The target is a lipoprotein SmpA/OmlA domain-containing protein from Ignavibacteria.

Target sequence: MKKKFLFITLTLAILTSSGCYTVNTLKDQLQNWMGRTETELIHSWGAPSRDYPDGKGGKILIYNEKDYDGSTRIIQMYINKESKIYYFQVRWE

Starting antibody Fv, numbered sequentially along each chain: VH: QVQLVQSGAEVKKPGASVKVSCKASGYTFTDYFMHWVRQAPGQGLEWMGETFVGLGDTTYNEKFKGKATMTRDTSTSTAYMELSSLRSEDTAVYYCTISEIPKFYLDYWGQGTLVTVSS VL: DIVMTQTPLSLSVTPGQPASISCRSSQSLLYSDGENYLEWYLQKPGQSPKLLIYKASNRYSGVPDRFSGSGSGTDFTLKISRVEAEDVGVYYCFQILYEPFTFGQGTKLEIK

Predicted complex (target, then binder):
């Protein structure tokens, strides 16, 4: 949604105006999700763009979001077979 | 370009160990799984296990647990596979290969390392 | 472990003629995303394996269009519409859905 995207981008822009906010700050925020459930994640973030098998009986949830500079932020959330988040990756395209 | 360069051929005696290296370049090393695949002379391919390079977490094919130890050094972009207590049936070509999630296929392979175990 | 069974194990083909290789898995390779995590690899003599087909039917970049993959669930086929001399080698199906990931036995393709 346009307003959801704008609010996320504006929040990041405000944080980066301090001169210290980086992609590492985003990764620190994602670290707080480790050990939480898939249900909690979907309740908070909504449905993922898609999922893939992780090869271990779990799955990888893919979240794609456009950043204000036109790049696509890709967040991969790894869910084990007990439905717990155990890893994440972030990259841009 | 993506490149996987393996260490050279080894000749070992039974009971020894060997450590095969796989130097990666041309991509973000920590975003990939590193897989090891063996091929005994005249035989098919066998998947031995994988390392999720970002975490260092390794999953072994049960057949190779205790035989193979897979590690990596992210500072040198190099993966390693050590084979212990070598026997003649460990004679094979050993390949490293990578997969990226979400692609989930093995599109780049090392050149292979022949390990020969003979008395 | 998922057993991958290829037929035939050996194939001798006249240049310009078609070839077909079958691969059967002991369990379904269809994931909830609607994709089959089945791949085909070619190992030419003296070379490392090379990816031909992924997700059962998608040609990898640079693979000639005479190669096609089909099938779903447990039964898969690789077809070569017109075999060329450079196609000789051993063809492997491979499942990458459940660990341990497993190859078929291989199908050796020769020119007669």
């Amino acid at each position: 949604m346009k307003k959801k995207f704008l609010f996320i981008t504006l929040t990041l822009a405000i944080l980066t105006s301090s001169g210290c906010y980086t992609v590492n700050t985003l990764k620190d925020q994602l670290q707080n999700w480790m050990g939480r459930t898939e249900t909690e994640l979907i309740h908070s973030w909504g449905a993922p763009s898609r999922d893939y098998p992780d090869g271990k009986g779990g799955k990888i949830l893919i979240y794609n979001e456009k950043d204000y500079d036109g790049s696509t932020r890709i967040i991969q959330m790894y869910i084990n077979k007990e439905s717990k988040i155990y890893y994440f990756q972030v990259r841009w395209e | 370009q993506v490149q996987l360069v393996q260490s050279g051929a080894e000749v070992k005696k039974p009971g020894a160990s060997v450590k095969v290296s796989c130097k990666a370049s041309g991509y973000t090393f920590t975003d990939y799984f590193m897989h090891w695949v063996r091929q005994a002379p005249g035989q098919g391919l066998e998947w031995m296990g994988e390392t999720f390079v970002g975490l260092g977490d390794t999953t072994y094919n049960e057949k190779f647990k205790g035989k193979a130890t897979m590690t990596r050094d992210t500072s040198t972009s190099t993966a390693y596979m050590e084979l212990s207590s070598l026997r003649s049936e460990d004679t094979a070509v050993y390949y490293c290969t990578i997969s990226e999630i979400p692609k989930f296929y093995l599109d780049y392979w090392g050149q292979g390392t022949l390990v020969t175990v003979s008395s | 472990d998922i057993v991958m069974t290829q037929t035939p194990l050996s194939l001798s083909v006249t240049p310009g003629q078609p070839a077909s290789i079958s691969c059967r898995s002991s369990q379904s390779l269809l994931y909830s995303d609607g994709e089959n995590y089945l791949e085909w690899y070619l190992q030419k003599p003296g070379q490392s394996p090379k990816l031909l087909i992924y997700k059962a039917s998608n040609r990898y970049s640079g693979v000639p269009d005479r190669f096609s993959g089909s099938g779903s669930g447990t039964d898969f086929t690789l077809k070569i519409s017109r075999v060329e001399a450079e196609d000789v080698g051993v063809y492997y199906c491979f499942q990458i859905l459940y660990e341990p990931f497993t190859f078929g036995q291989g199908t050796k393709l020769e020119i007669k």

All structures and binding effects here come from computation, not measurement.

## Design 1

What happens when light Tyr31 changes to Ile and light Leu97 to Gln?

Predicted affinity falls. Both original residues, in CDR-L1 and CDR-L3, rest against target Pro53, and the tyrosine also touches target Tyr52 and hydrogen-bonds to Asp51. The variant cannot be placed reliably, perhaps because this patch is disrupted. The starting design remains the baseline.

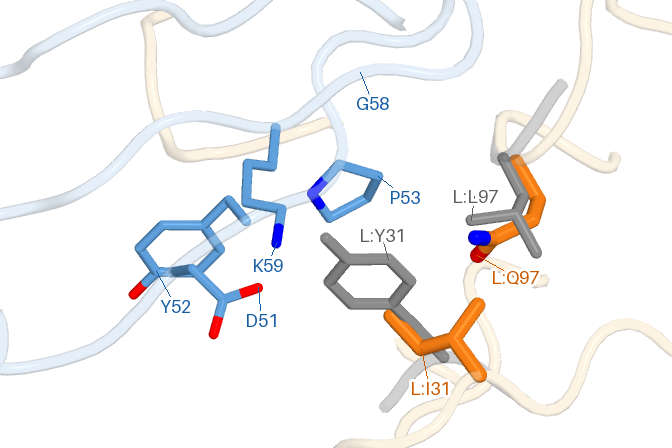
Light Tyr31 to Ile and Leu97 to Gln, with old side chains gray, new ones orange and target residues, including Asp51 and Pro53, blue. Each close-up shows one of several predicted models, with close polar atoms joined by dashes; a bond that most other predictions lack is treated as absent in the text.

## Design 2

What about heavy Phe52 to Gly with light Tyr37 to Ser?

By the model, binding is less likely. The changes remove rings that lie against target Tyr78 and Tyr87 (heavy) and Pro53 (light). No dependable pose emerges, so lost packing is only an inferred cause.

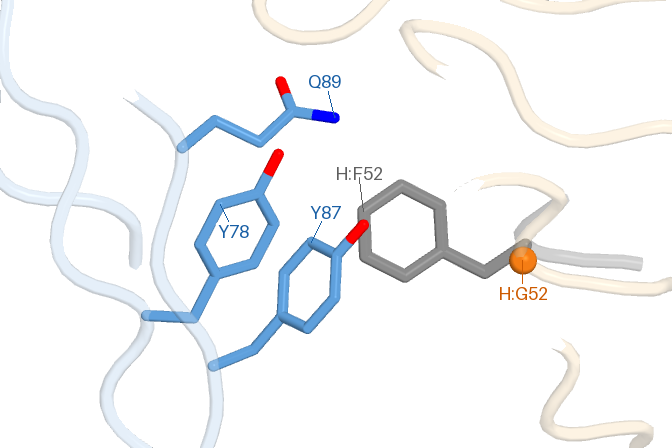
Heavy Phe52 to Gly beside target Tyr78 and Tyr87.

## Design 3

How does light Tyr37 to Trp fare alone?

It lowers predicted affinity. The larger ring may fit poorly where tyrosine meets target Pro53, though the pose is too uncertain to tell.

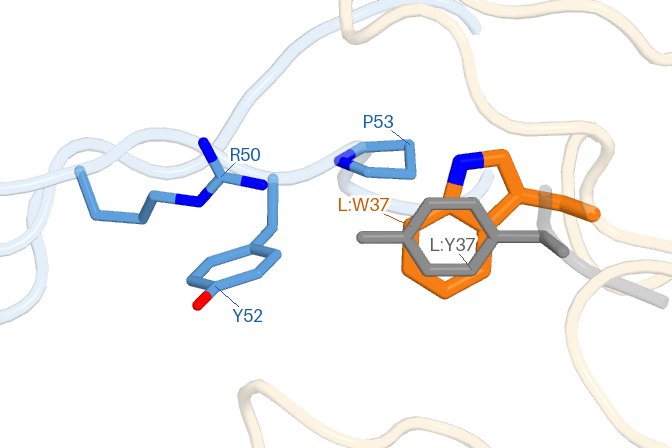
Light Tyr37 to Trp near target Arg50, Tyr52 and Pro53.

## Design 4

What follows from heavy Asp31 to Glu and Leu55 to Met?

Predicted affinity rises, and both changes enter the baseline. In CDR-H1, aspartate only grazes target Gln89, whereas the longer glutamate lies against Arg91. In CDR-H2, methionine gives up leucine's contact with target Tyr87 and finds no steady partner. Light Tyr31 gains a hydrogen bond to the target Tyr52 backbone, and light Tyr98 meets target Gly57. Neither change can be credited alone.

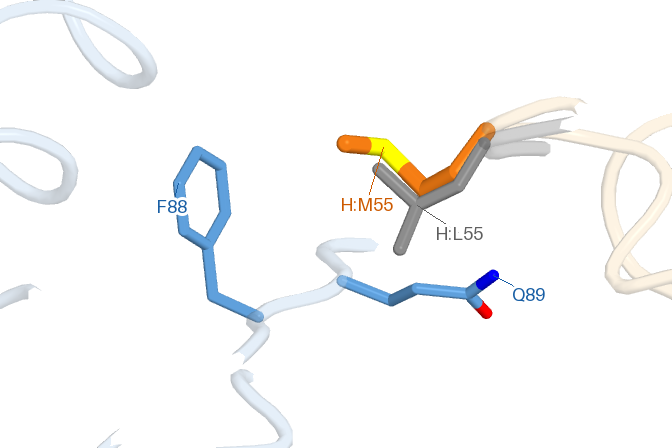
Heavy Leu55 to Met near target Phe88 and Gln89.

## Design 5

What if heavy Thr59 changes to Arg and heavy Phe104 to Tyr?

The model finds this design less likely to bind. Threonine hydrogen-bonds to target Lys56, while phenylalanine just brushes Pro53. Arginine might repel that lysine, but there is no trustworthy pose to check.

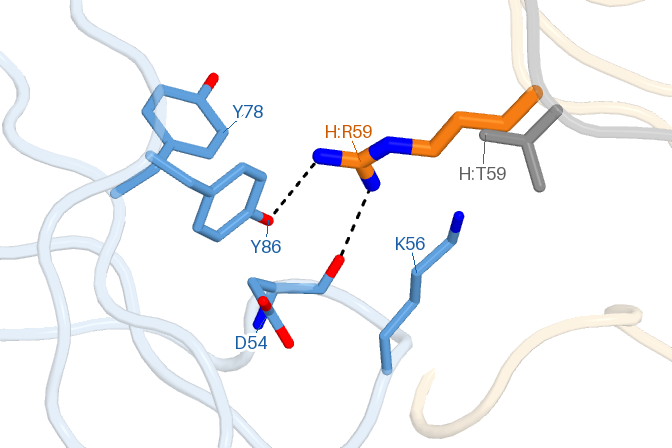
Heavy Thr59 to Arg near target Asp54 and Lys56.

## Design 6

What does heavy Phe52 to Leu do?

It raises predicted affinity and joins the baseline. Leucine keeps the contacts with target Tyr78 and Tyr87, suggesting that a hydrophobic side chain suffices without a ring. Heavy Glu31, Met55 and Thr59 now settle against target Gln89, Tyr86 and Lys56, respectively, while light Tyr98 leaves target Gly57.

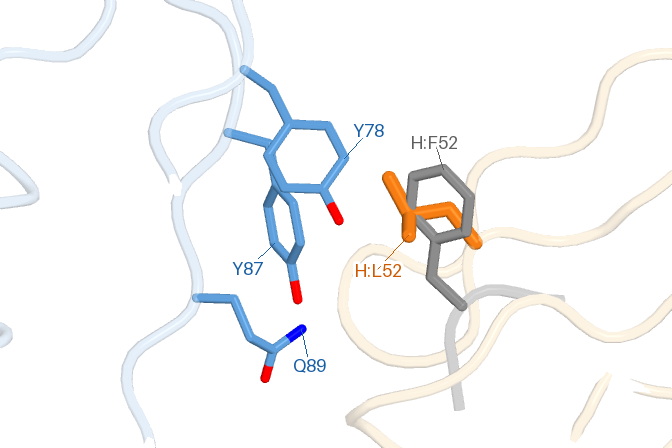
Heavy Phe52 to Leu beside target Tyr78 and Tyr87.

## Design 7

How do heavy Phe33 to Gln and Pro102 to Arg compare with the baseline?

Predicted affinity drops. Glutamine gains a hydrogen bond to target Tyr78, and arginine, in CDR-H3, a salt bridge to target Glu93. However, the arginine also approaches the like charge of target Arg91, and heavy Leu52 loses target Tyr78. These costs may outweigh the new bonds.

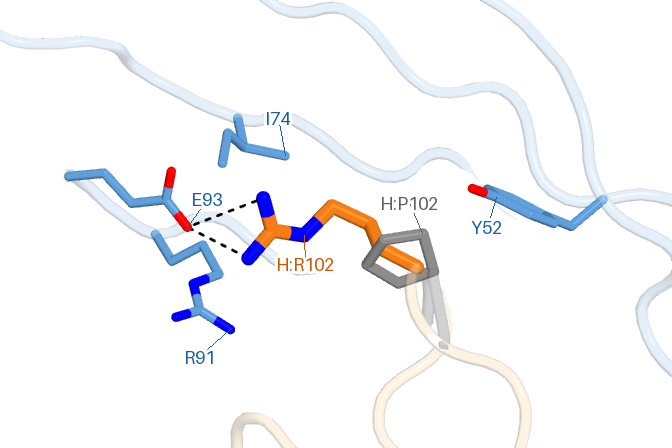
Heavy Pro102 to Arg among target Tyr52, Arg91 and Glu93.

## Design 8

What comes of light Ser32 to Phe, Tyr37 to Asp and Glu99 to Leu?

Binding becomes far less likely, by the model. Serine scarcely touches the target, but the other changes remove a ring from target Pro53 and a salt bridge to Lys56. Without a reliable pose, the cause stays open.

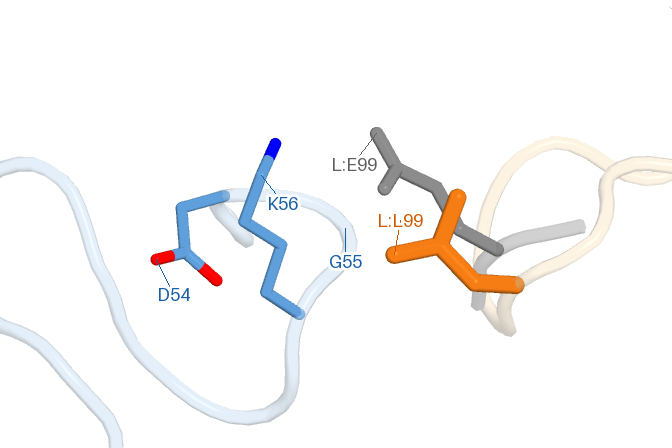
Light Glu99 to Leu beside target Gly55 and Lys56.

## Design 9

What about heavy Phe33 to Leu and Leu52 to Asp, plus light Tyr37 to Phe?

Together they lower predicted affinity. Light Phe37 still meets target Pro53, and heavy Leu33 has no lasting contact. Heavy Asp52 hydrogen-bonds to target Tyr87 but loses Tyr78, so a charge may suit this aromatic patch less than leucine does.

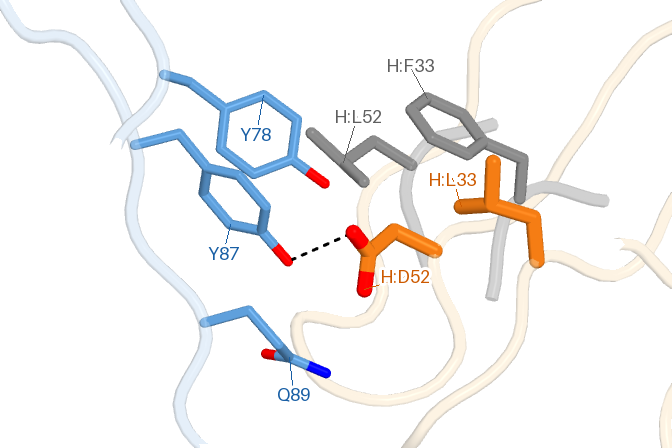
Heavy Leu52 to Asp and Phe33 to Leu near target Tyr78 and Tyr87.

## Design 10

How does the model respond to heavy Thr59 to Ser and light Glu99 to Gln?

Predicted affinity rises, making this the baseline. Serine hydrogen-bonds to target Lys56. Glutamine keeps the backbone hydrogen bond to target Gly55 and still rests on Gly55 and Lys56. That lysine loses its salt bridges to light position 99 and heavy Glu50, so charge pairing appears dispensable here.

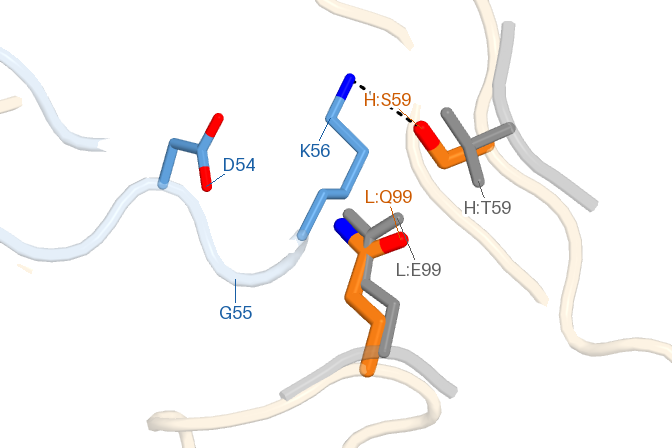
Light Glu99 to Gln and heavy Thr59 to Ser around target Gly55 and Lys56.

## Design 11

What happens with heavy Asp57 to Val, heavy Ser59 to Thr and light Tyr37 to Asn?

Predicted affinity falls sharply. The pose shifts: valine meets target Gly55 and Lys56, threonine lacks serine's hydrogen bond, and asparagine trades packing on target Tyr52 and Pro53 for a hydrogen bond to Arg50. Heavy Ile101 also leaves target Tyr52 and Ile60, plausibly a costly loss of hydrophobic contact.

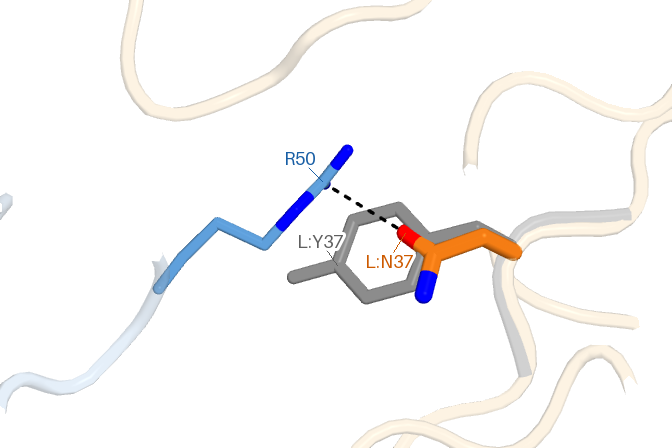
Light Tyr37 to Asn beside target Arg50.

## Design 12

What is the effect of heavy Gly54 to Tyr with light Phe101 to Tyr?

This design is more likely to bind, by the model, and becomes the baseline. Where glycine hardly reaches target Tyr87, heavy Tyr54 lies along the target strand at Phe88, Gln89 and Val90. Neighboring heavy Met55 also meets target Phe88. Light Tyr101 simply keeps the contact with target Gly55, making the heavy change the likelier contributor, though it is not tested alone.

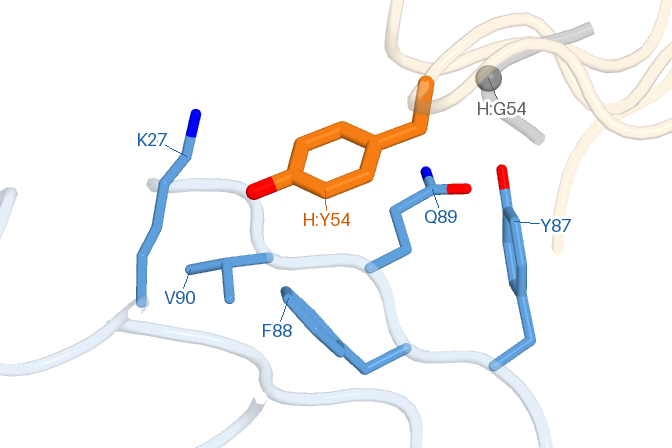
Heavy Gly54 to Tyr beside target Phe88, Gln89 and Val90.

## Design 13

How do heavy Val53 to Pro and light Tyr31 to Trp fare?

Predicted affinity is about level, and the baseline stays. Unlike valine, proline touches target Gln89 and makes a backbone hydrogen bond to Tyr87. Tryptophan still covers target Tyr52 and Pro53 but loses the hydrogen bonds to Asp51 and the Tyr52 backbone. Gains and losses may cancel.

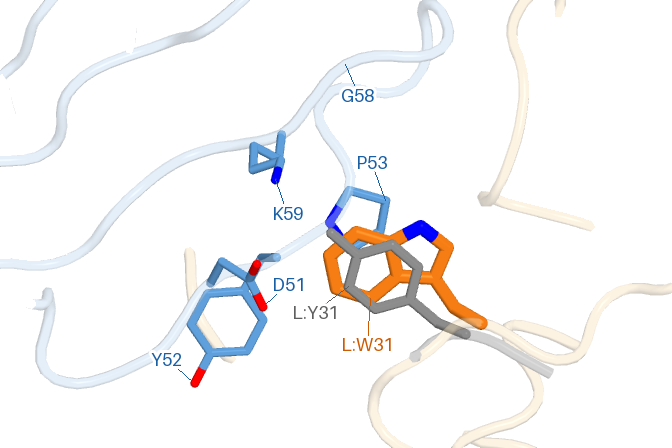
Light Tyr31 to Trp near target Asp51, Tyr52 and Pro53.

## Design 14

What results from heavy Glu31 to Tyr, heavy Pro102 to Ile and light Gln99 to Glu?

The model rates binding far less likely. The new heavy residues add hydrogen bonds to target Trp92 and Tyr52, and the salt bridges to target Lys56 return. Meanwhile, CDR-H2 loses backbone hydrogen bonds to target Tyr87 and contact with Val90. That loosening may matter, but the contacts do not fully explain so large a fall.

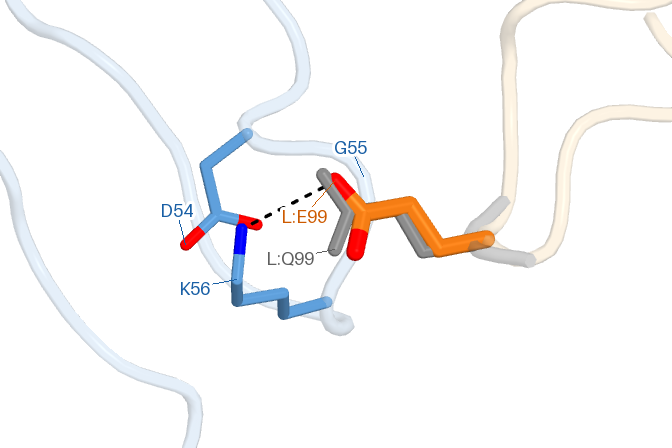
Light Gln99 to Glu beside target Gly55 and Lys56.

## Design 15

What if heavy Glu31 to Asp accompanies heavy Val53 to Pro and light Tyr31 to Trp?

Predicted affinity rises, and all three changes are kept. Aspartate retains the backbone hydrogen bond to target Gln89 and adds a salt bridge to Arg91. Proline again engages target Tyr87 and Gln89, while tryptophan spreads across target Asp51, Tyr52, Pro53 and Lys59. Only the aspartate separates this from design 13, so it makes the difference in this setting, perhaps by positioning its charge better.

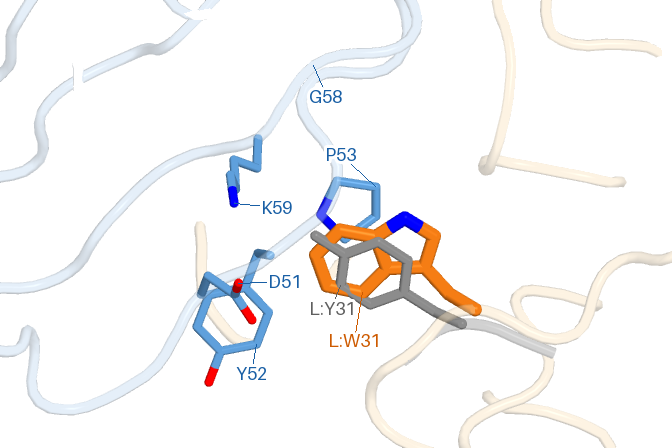
Light Tyr31 to Trp among target Asp51, Tyr52, Pro53 and Lys59.

## What the predictions favor

Design 15 is the best overall, with a confidently modelled interface and predicted affinity far above the start.

Its sequence: VH: QVQLVQSGAEVKKPGASVKVSCKASGYTFTDYFMHWVRQAPGQGLEWMGETLPYMGDTSYNEKFKGKATMTRDTSTSTAYMELSSLRSEDTAVYYCTISEIPKFYLDYWGQGTLVTVSS VL: DIVMTQTPLSLSVTPGQPASISCRSSQSLLWSDGENYLEWYLQKPGQSPKLLIYKASNRYSGVPDRFSGSGSGTDFTLKISRVEAEDVGVYYCFQILYQPYTFGQGTKLEIK

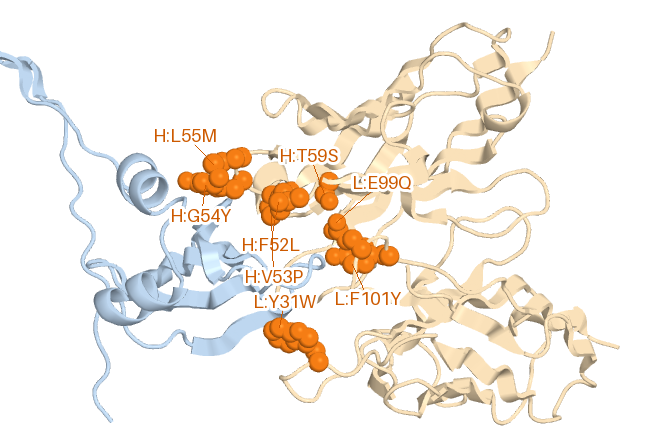
The final complex, with the target pale blue, the binder pale orange and side chains that differ from the start as orange spheres.

Along the target strand from Tyr87 to Arg91, the predictions favor close packing and backbone hydrogen bonds from CDR-H2, with heavy Leu52, Pro53, Tyr54 and Met55. Acidic heavy Asp31 and Glu100 pair with target Arg91, and light Asp33 with target Arg50.

Around target Tyr52 and Pro53, they favor hydrophobic and aromatic cover: heavy Ile101, Pro102 and Phe104, and light Trp31, Tyr37 and Leu97. At target Gly55 and Lys56, neutral light Gln99 and aromatic light Tyr101 serve without a salt bridge.

They argue against replacing light Tyr37, against glycine or aspartate at heavy position 52, and against arginine near target Lys56 or Arg91, although most of these warnings come from combined changes. Extra polar bonds are best avoided when they cost existing packing.